# Fitting an antibody to an archaeal ubiquitin-like domain

A surface that mixes charged side chains, small hydrophobic patches and exposed backbone poses a problem of compensation: every polar group that a partner strips of water needs a new hydrogen bond or a countercharge. The site in this case, a helix and its neighbouring loops and strands, presented such a mixture. It belonged to a ubiquitin-like domain-containing protein from an unclassified Candidatus Micrarchaeota archaeon. All structures and binding effects described here were computed, and none was measured.

Target sequence: MSEFNIKVTQTTSGKEIILAVEGDYSVSSVLEVLAENLHLKDRFVLATKENKILNPDMTLEEAEIKENQELLLIPDPTGG

Starting antibody Fv: VH: EVQLQQSGAELVKPGASVKLSCTASGFPLNKAFIHWVKQRPEQGLEWIGRILKSFGDAKYDPKFQGKATITADTSSNAAYLQLSSLTSEDTAVYFCARLYPSDVYWGQGTLVTVSS VL: DIVLTQSPASLAVSLGQRATISCRASESLYDDDDDYLHWYQQKPGQPPKLLIYRASNLQSGIPTRFSGSGSRTDFTLTINPVEADDVATYYCQQSYDSAYAFGGGTKLEIK

Predicted structure:
Amino acid sequence: MSEFNIKVTQTTSGKEIILAVEGDYSVSSVLEVLAENLHLKDRFVLATKENKILNPDMTLEEAEIKENQELLLIPDPTGG
Amino acid sequence: EVQLQQSGAELVKPGASVKLSCTASGFPLNKAFIHWVKQRPEQGLEWIGRILKSFGDAKYDPKFQGKATITADTSSNAAYLQLSSLTSEDTAVYFCARLYPSDVYWGQGTLVTVSS
Amino acid sequence: DIVLTQSPASLAVSLGQRATISCRASESLYDDDDDYLHWYQQKPGQPPKLLIYRASNLQSGIPTRFSGSGSRTDFTLTINPVEADDVATYYCQQSYDSAYAFGGGTKLEIK
Repeated sequence: MSEFNIKVTQTTSGKEIILAVEGDYSVSSVLEVLAENLHLKDRFVLATKENKILNPDMTLEEAEIKENQELLLIPDPTGG
Repeated sequence: EVQLQQSGAELVKPGASVKLSCTASGFPLNKAFIHWVKQRPEQGLEWIGRILKSFGDAKYDPKFQGKATITADTSSNAAYLQLSSLTSEDTAVYFCARLYPSDVYWGQGTLVTVSS
Repeated sequence: DIVLTQSPASLAVSLGQRATISCRASESLYDDDDDYLHWYQQKPGQPPKLLIYRASNLQSGIPTRFSGSGSRTDFTLTINPVEADDVATYYCQQSYDSAYAFGGGTKLEIK
């Protein structure tokens, strides 16, 4: 797996981050890195621009995430 | 129940290496950062570094670069801390932990004693 | 590198009185209306225990006599009233930067 970039937009703030990843990274591990980088206080999910929520147990490759893909970081709709 | 269970105490000679283990139960290791923290006798806490196995290499405090190596194994659900070229300054309790923003859980600590 | 300086290094307080512990950061820990500074209690032979997260939020199961305040670079842990069970060492810790850091600790004793 080669390294590639994705762009993540936090919908609540408009903050954007470009993150270097590999296809075998899990969605959940990407969420943990984002929580640290963006100082997230609540639970969030990753979604496509079409608002399809990514399964945290999948790898990025399994979720068909590709180079320069834009993802949304949105509050977990189940609340908590 | 979430737990971090650490390996037993070590008595080692200067110049040797030691590898400590931290086994997670109640959660998959690859879904949270695992941090390692040093505490010398009657001293404060020092952050060594952390790993998130599914995301890449460990990150370290510069003070521990070359001294500490943090790894993880998802098949055993365990993280490891290897300390090399041991000196008396490495005598300490070593904790593994999940820390904020994750839910906070600490292992019980492993005493390493470096003695000639 | 973010340095956390705690004061005092040790503190003796009478039962029922107020204890105040300070933590000063070398850089602001503020982002998005919160400060990424946390407080831990550690008793001998035990791992640290989280008391306060993000400067002022009380961790579940911690008595309300513990409170945190401050922002940016100056933070305070307050214990009021002090009870015998509070004899411990207290640490501040920052998660603002991905290279975490702990303060030097403050040992609380009953006089």

Residues are numbered sequentially along each chain, without an antibody numbering scheme. Each step was made on the baseline, the best design up to that point, and compared with it. The first baseline was the starting antibody, which could not be placed reliably on the target.

1. The first edits were light D34P + S95A, in CDR-L1 and CDR-L3, where neither original residue had dependable contacts. Predicted binding was reduced. The pair removed a charge and a hydroxyl, but the placement stayed uncertain and offered no explanation.

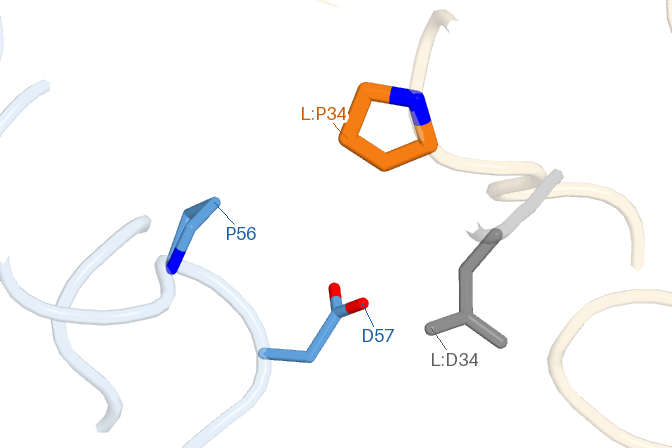
Light D34P is shown on superimposed models with target P56 and D57, with the old side chain gray, the new one orange and target residues blue, as in all close-ups. Here and below, any dashes link polar atoms that lie close in one sampled model; the text follows the consensus of the predictions, so the two can differ.

2. Light D31L + D34S + Y96H replaced two CDR-L1 acids and a CDR-L3 tyrosine, none with a known partner. The variant was predicted to bind worse. It remained unplaced, and the three effects could not be separated.

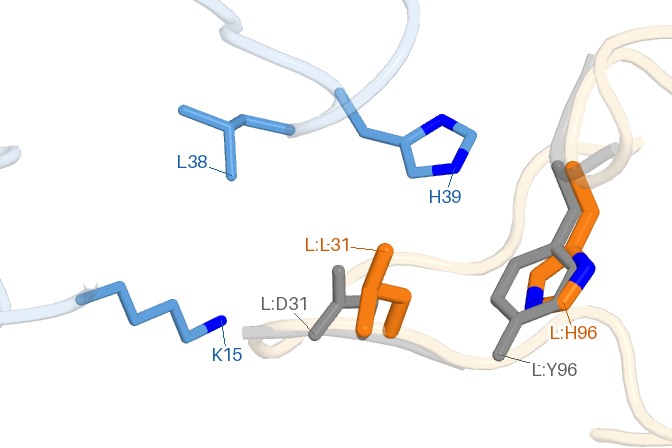
Light D31L and Y96H are shown with target K15, L38 and H39.

3. Light Y96T exchanged the same tyrosine, still without defined contacts, for a small, branched alcohol. This too reduced predicted binding. No trustworthy interface emerged to show why.

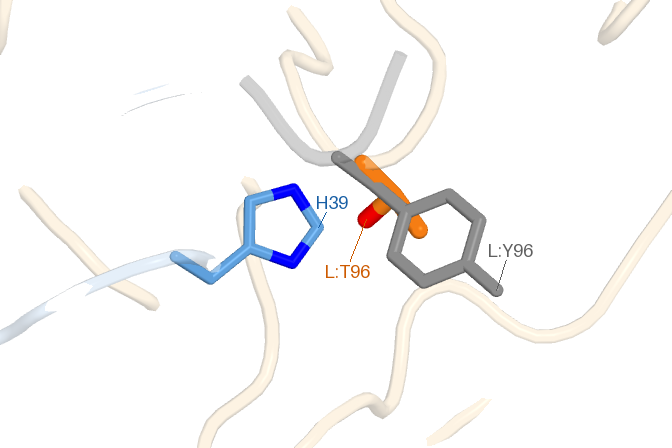
Light Y96T is shown with target H39.

4. Heavy N30Q + F55L + G56Q lengthened an amide in CDR-H1 and replaced a ring and a glycine in CDR-H2, all without established contacts. Predicted binding fell, and the orientation stayed unresolved. Less aromatic surface or a less flexible loop might have contributed.

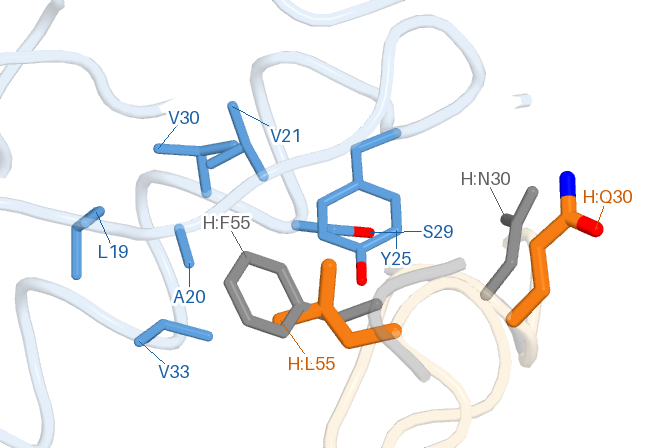
Heavy F55L and N30Q are shown with target L19, A20, V21, Y25, S29, V30 and V33.

5. Heavy L52F enlarged a hydrophobic CDR-H2 residue that had no assignable partner. The antibody was predicted to bind worse. The added bulk brought no definite binding mode, leaving the cause open.

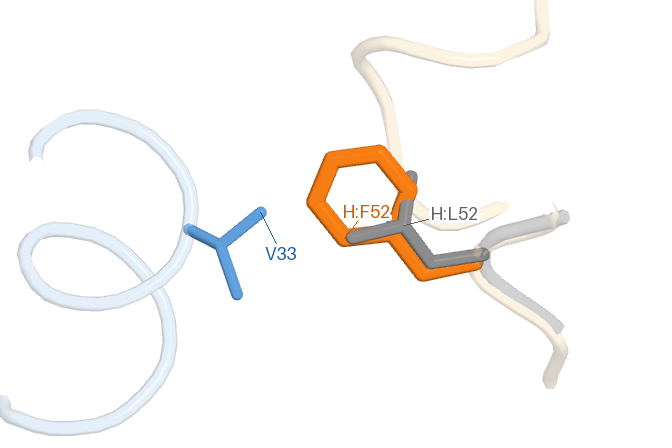
Heavy L52F is shown on superimposed models with target V33.

6. Light D34Y + Y96H put a ring in place of an acid and an imidazole in place of a phenol, at positions still lacking reliable contacts. Predicted binding was reduced, with the complex again ill-defined. The starting antibody remained the baseline.

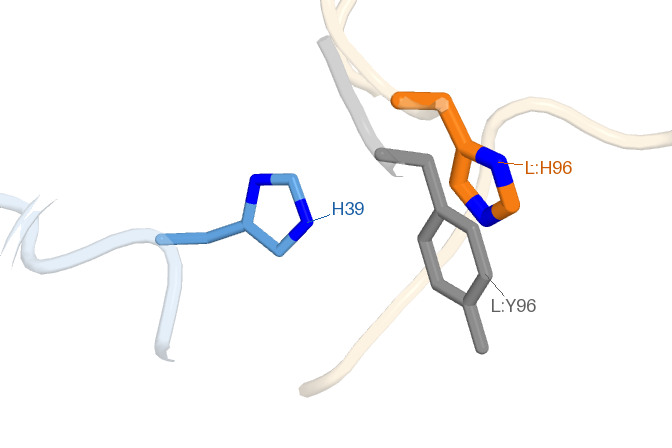
Light Y96H is shown with target H39.

7. Light D32N turned one of a run of CDR-L1 aspartates, with no known contacts, into its neutral amide. Predicted binding improved, and the edit was carried forward. The antibody now took a defined position, with light N32 hydrogen-bonding to the backbone of target L38 and H39 and making a backbone hydrogen bond with target K41. Asparagine can donate hydrogen bonds to backbone carbonyls that would repel an aspartate, which probably explained how so small a change suited this loop.

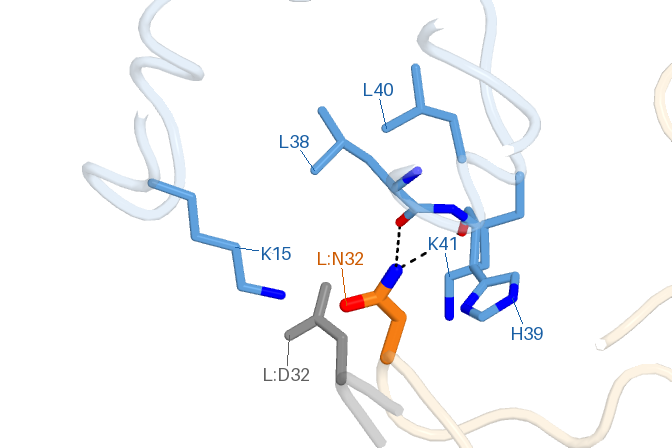
Light D32N is shown with target K15, L38, H39, L40 and K41.

8. Heavy A58I + P101N were combined with light Y96L. Heavy A58 had no persistent target contact, heavy P101 in CDR-H3 only grazed target A35 and L40, and light Y96 lay against target H39 and made a backbone hydrogen bond to it. Predicted binding improved greatly, and all three edits entered the baseline. Heavy N101 hydrogen-bonded to the backbone of target L40, light L96 preserved both interactions with target H39, and heavy I58 still made no lasting contact. CDR-H2 also resettled: heavy L52 met target E32, while heavy S54 and F55 gained backbone hydrogen bonds to target S29 and Y25, respectively. Heavy K31 and S54 lost their packing with target S28 and Y25, and heavy R50 lost a salt bridge to target E36. A second amide reaching the target backbone was a plausible benefit, although no edit was isolated.

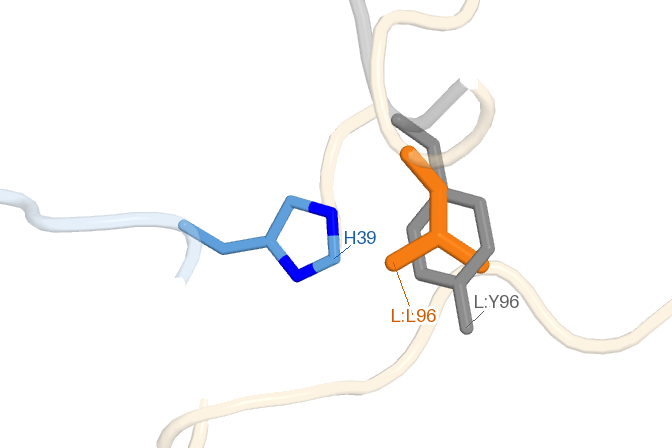
Light Y96L is shown with target H39.

9. Heavy F33L + L52R + R98V altered three residues facing the target helix. Heavy F33 in CDR-H1 had covered target E32, V33 and E36, heavy L52 had rested against target S29 and E32, and heavy R98 in CDR-H3 had formed a salt bridge with target E32. Predicted binding was sharply reduced, and the antibody lost its defined position. Disturbing three partners of one glutamate at once probably undermined the fit.

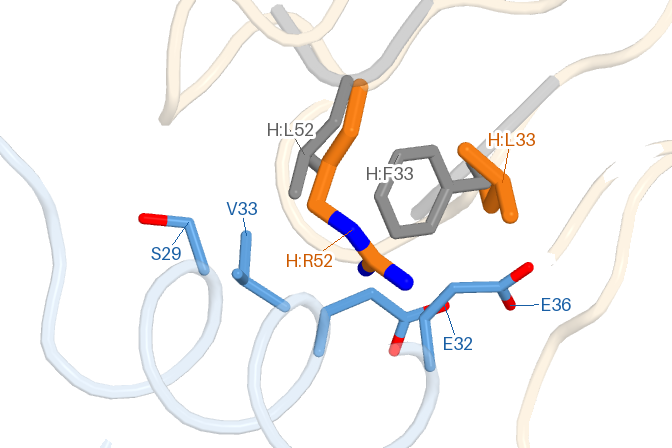
Heavy L52R and F33L are shown on superimposed models with target S29, E32, V33 and E36.

10. Light D31F replaced an aspartate that formed a salt bridge with target K15 and both touched and hydrogen-bonded to target H39. The variant was predicted to bind far worse and could no longer be placed reliably. A phenyl ring can supply neither the charge nor the hydrogen bond, so this position seemed to call for a small polar group, unlike the amide next door in being acidic.

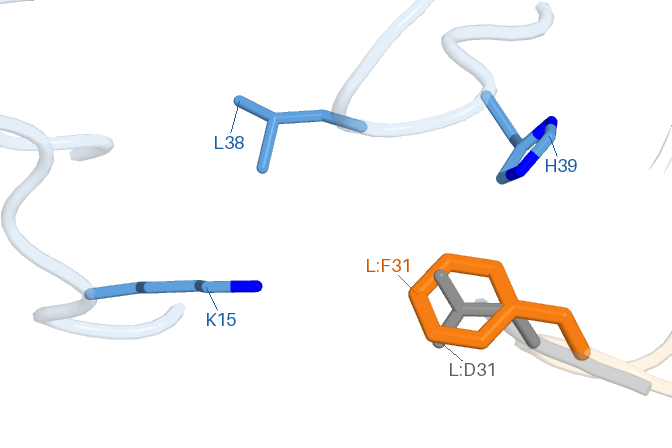
Light D31F is shown with target K15, L38 and H39.

11. Heavy F55L was joined by light N32R + Y36V. Heavy F55 had nestled among target V21, Y25, S29, V30 and V33, besides its backbone bond to Y25. Light N32 had bonded to target H39 and K41, and light Y36 had leaned on target H39 while hydrogen-bonding to its backbone. Predicted binding dropped steeply, and no dependable arrangement remained. Two lost rings and a long cation in place of a compact amide could each have done damage.

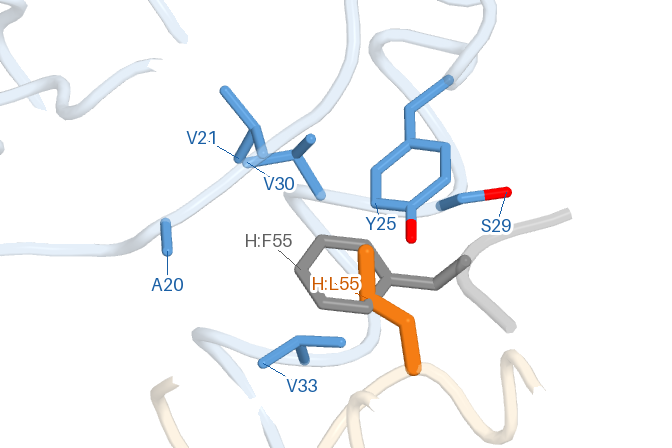
Heavy F55L is shown with target A20, V21, Y25, S29, V30 and V33.

12. Heavy F33L, now alone, removed the ring lying across target E32, V33 and E36. Predicted binding was greatly reduced. The leucine still reached both glutamates and made a backbone hydrogen bond to target E32, but it missed target V33, and heavy S54 lost its bond to target S29. A broad, flat side chain apparently spanned this helical face better than a branched one.

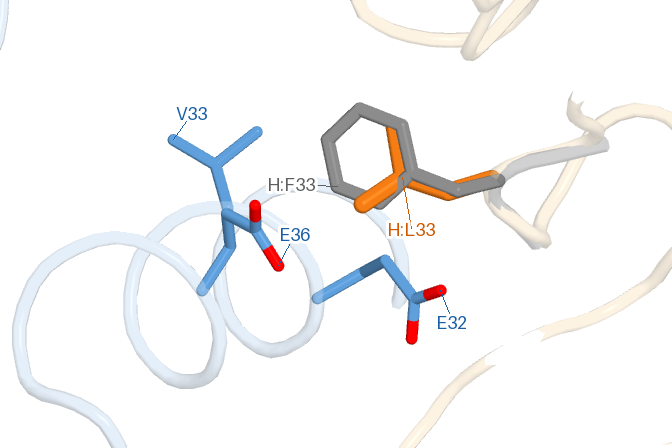
Heavy F33L is shown with target E32, V33 and E36.

13. Heavy L52R by itself put a long, positive side chain where leucine had met target S29 and E32. The design was predicted to bind far worse, and its placement became uncertain. A nearby glutamate was no guarantee of a useful salt bridge, perhaps because the space was too tight for arginine.

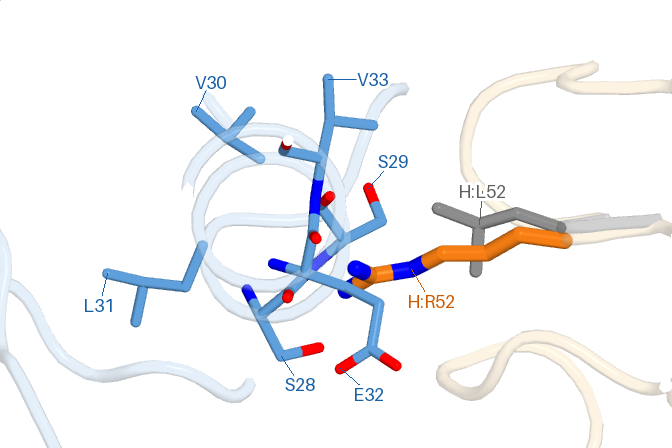
Heavy L52R is shown on superimposed models with target S28, S29, V30, L31, E32 and V33.

14. Heavy L52S made the same contact with target S29 and E32 small and polar. Predicted binding again fell heavily, with no stable placement. Serine probably left the space underfilled. Together with the arginine and the earlier phenylalanine, tried before the interface was defined, this suggested a preference for a medium-sized aliphatic residue.

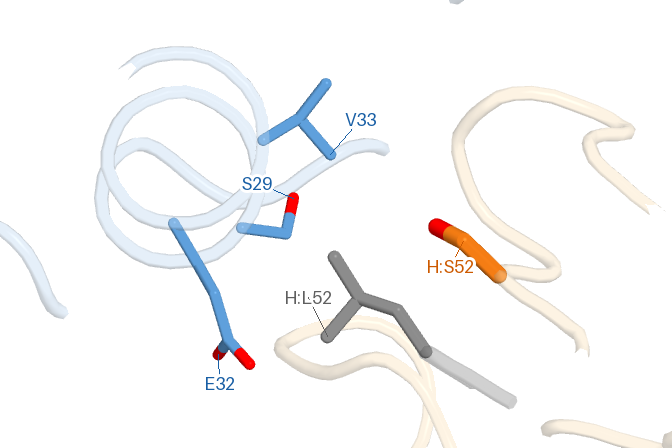
Heavy L52S is shown with target S29, E32 and V33.

15. Light D31Q + N32L replaced the acid that engaged target K15 and H39 and the amide bonded to the target H39 backbone. Predicted binding was strongly reduced, and the complex lost definition. Glutamine lacks the charge and leucine has no side-chain donor, so either edit could have broken this polar network.

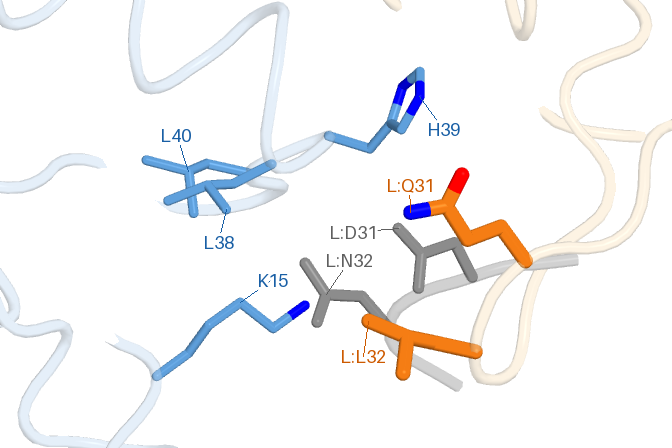
Light N32L and D31Q are shown with target K15, L38, H39 and L40.

16. Heavy F33W + R98K enlarged the ring over target E32, V33 and E36 and changed the cation paired with target E32. Despite conserving both chemical classes, the variant was predicted to bind far worse. Heavy W33 hydrogen-bonded to the backbone of target E32 and packed only with V33 and E36, while heavy K98 found no steady partner. Heavy R50 regained its salt bridge to target E36. Lysine may have lacked the reach and forked geometry of arginine, though the larger ring could also have been responsible.

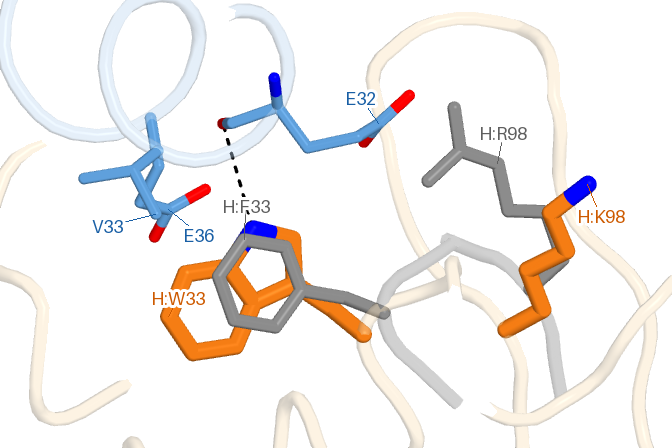
Heavy F33W and R98K are shown with target E32, V33 and E36.

17. Heavy K31E reversed the charge of a CDR-H1 lysine that formed a salt bridge with target D57. Predicted binding improved, and the variant became the baseline. Heavy E31 hydrogen-bonded to target S26, and the bridge from heavy R50 to target E36 returned. The start of a helix, with its unpaired backbone NH groups, often welcomes a carboxylate, and this may have outweighed an exposed ion pair.

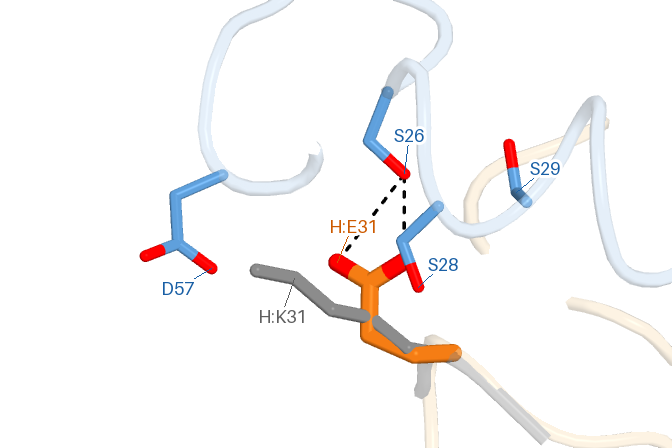
Heavy K31E is shown with target S26, S28, S29 and D57.

18. Heavy A32K + F33Y changed an alanine that only brushed target E32 and the ring covering target E32, V33 and E36, a residue that by now also made a backbone hydrogen bond to E32. The pair was predicted to bind better and was kept. Heavy K32 packed against target E32 without a defined salt bridge, heavy Y33 retained all the phenylalanine's contacts, and heavy R50 again parted from target E36. Fuller coverage of the glutamate may have helped, but the two edits were not tested separately.

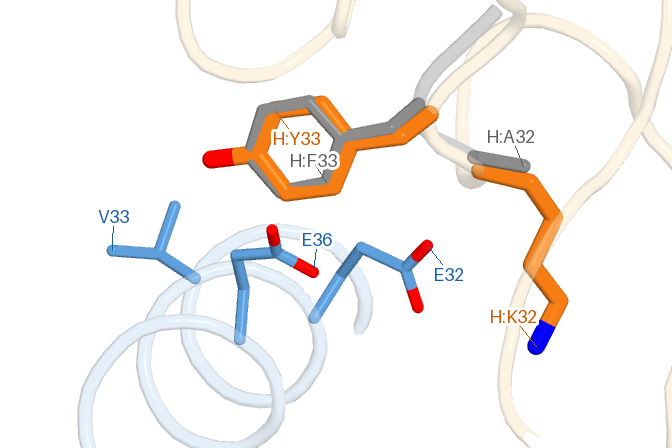
Heavy F33Y and A32K are shown with target E32, V33 and E36.

This variant was the best overall, with a confidently modelled interface and far better predicted binding than the start. It carried heavy K31E + A32K + F33Y + A58I + P101N and light D32N + Y96L.

Final antibody: VH: EVQLQQSGAELVKPGASVKLSCTASGFPLNEKYIHWVKQRPEQGLEWIGRILKSFGDIKYDPKFQGKATITADTSSNAAYLQLSSLTSEDTAVYFCARLYNSDVYWGQGTLVTVSS VL: DIVLTQSPASLAVSLGQRATISCRASESLYDNDDDYLHWYQQKPGQPPKLLIYRASNLQSGIPTRFSGSGSRTDFTLTINPVEADDVATYYCQQSLDSAYAFGGGTKLEIK

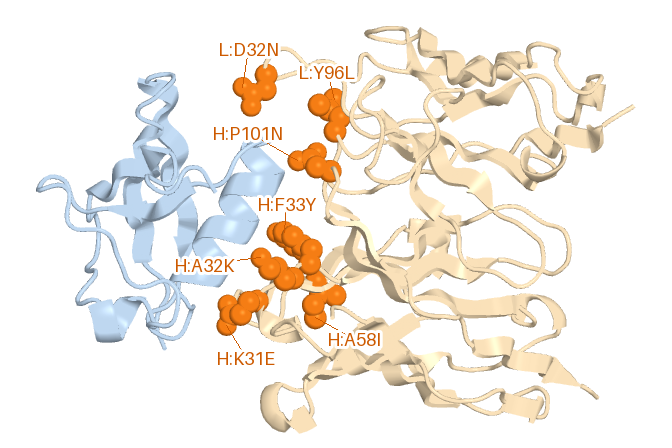
The final complex is shown with the target pale blue, the antibody pale orange and the side chains that differ from the start as orange spheres.

Along the target helix, the predictions favored a heavy chain that combined close packing with a few well-placed charges. Target E32 was enclosed by the ring of heavy Y33, the aliphatic heavy L52, heavy K32 and a salt bridge from heavy R98. At the start of the helix, acidic heavy E31 bonded to target S26 and the S29 backbone, while aromatic heavy F55 covered the patch around target V21, Y25, V30 and V33.

Around target H39 to K41, the predictions favored hydrogen bonds to the backbone, supplied by the amides of light N32 and heavy N101 and by the tyrosines heavy Y100 and light Y36. Light D31 bonded to target H39, light L96 lay against it, and light D34 paired with target K41. The single edits argued against aspartate at light 32, a hydrophobic ring at light 31, leucine at heavy 33, and arginine, serine or phenylalanine at heavy 52. Replacements of heavy F55, heavy R98 and light Y36 were disfavored too, though only in combinations. A salt bridge alone was a poor guide, since the one from heavy R50 came and went without tracking predicted binding.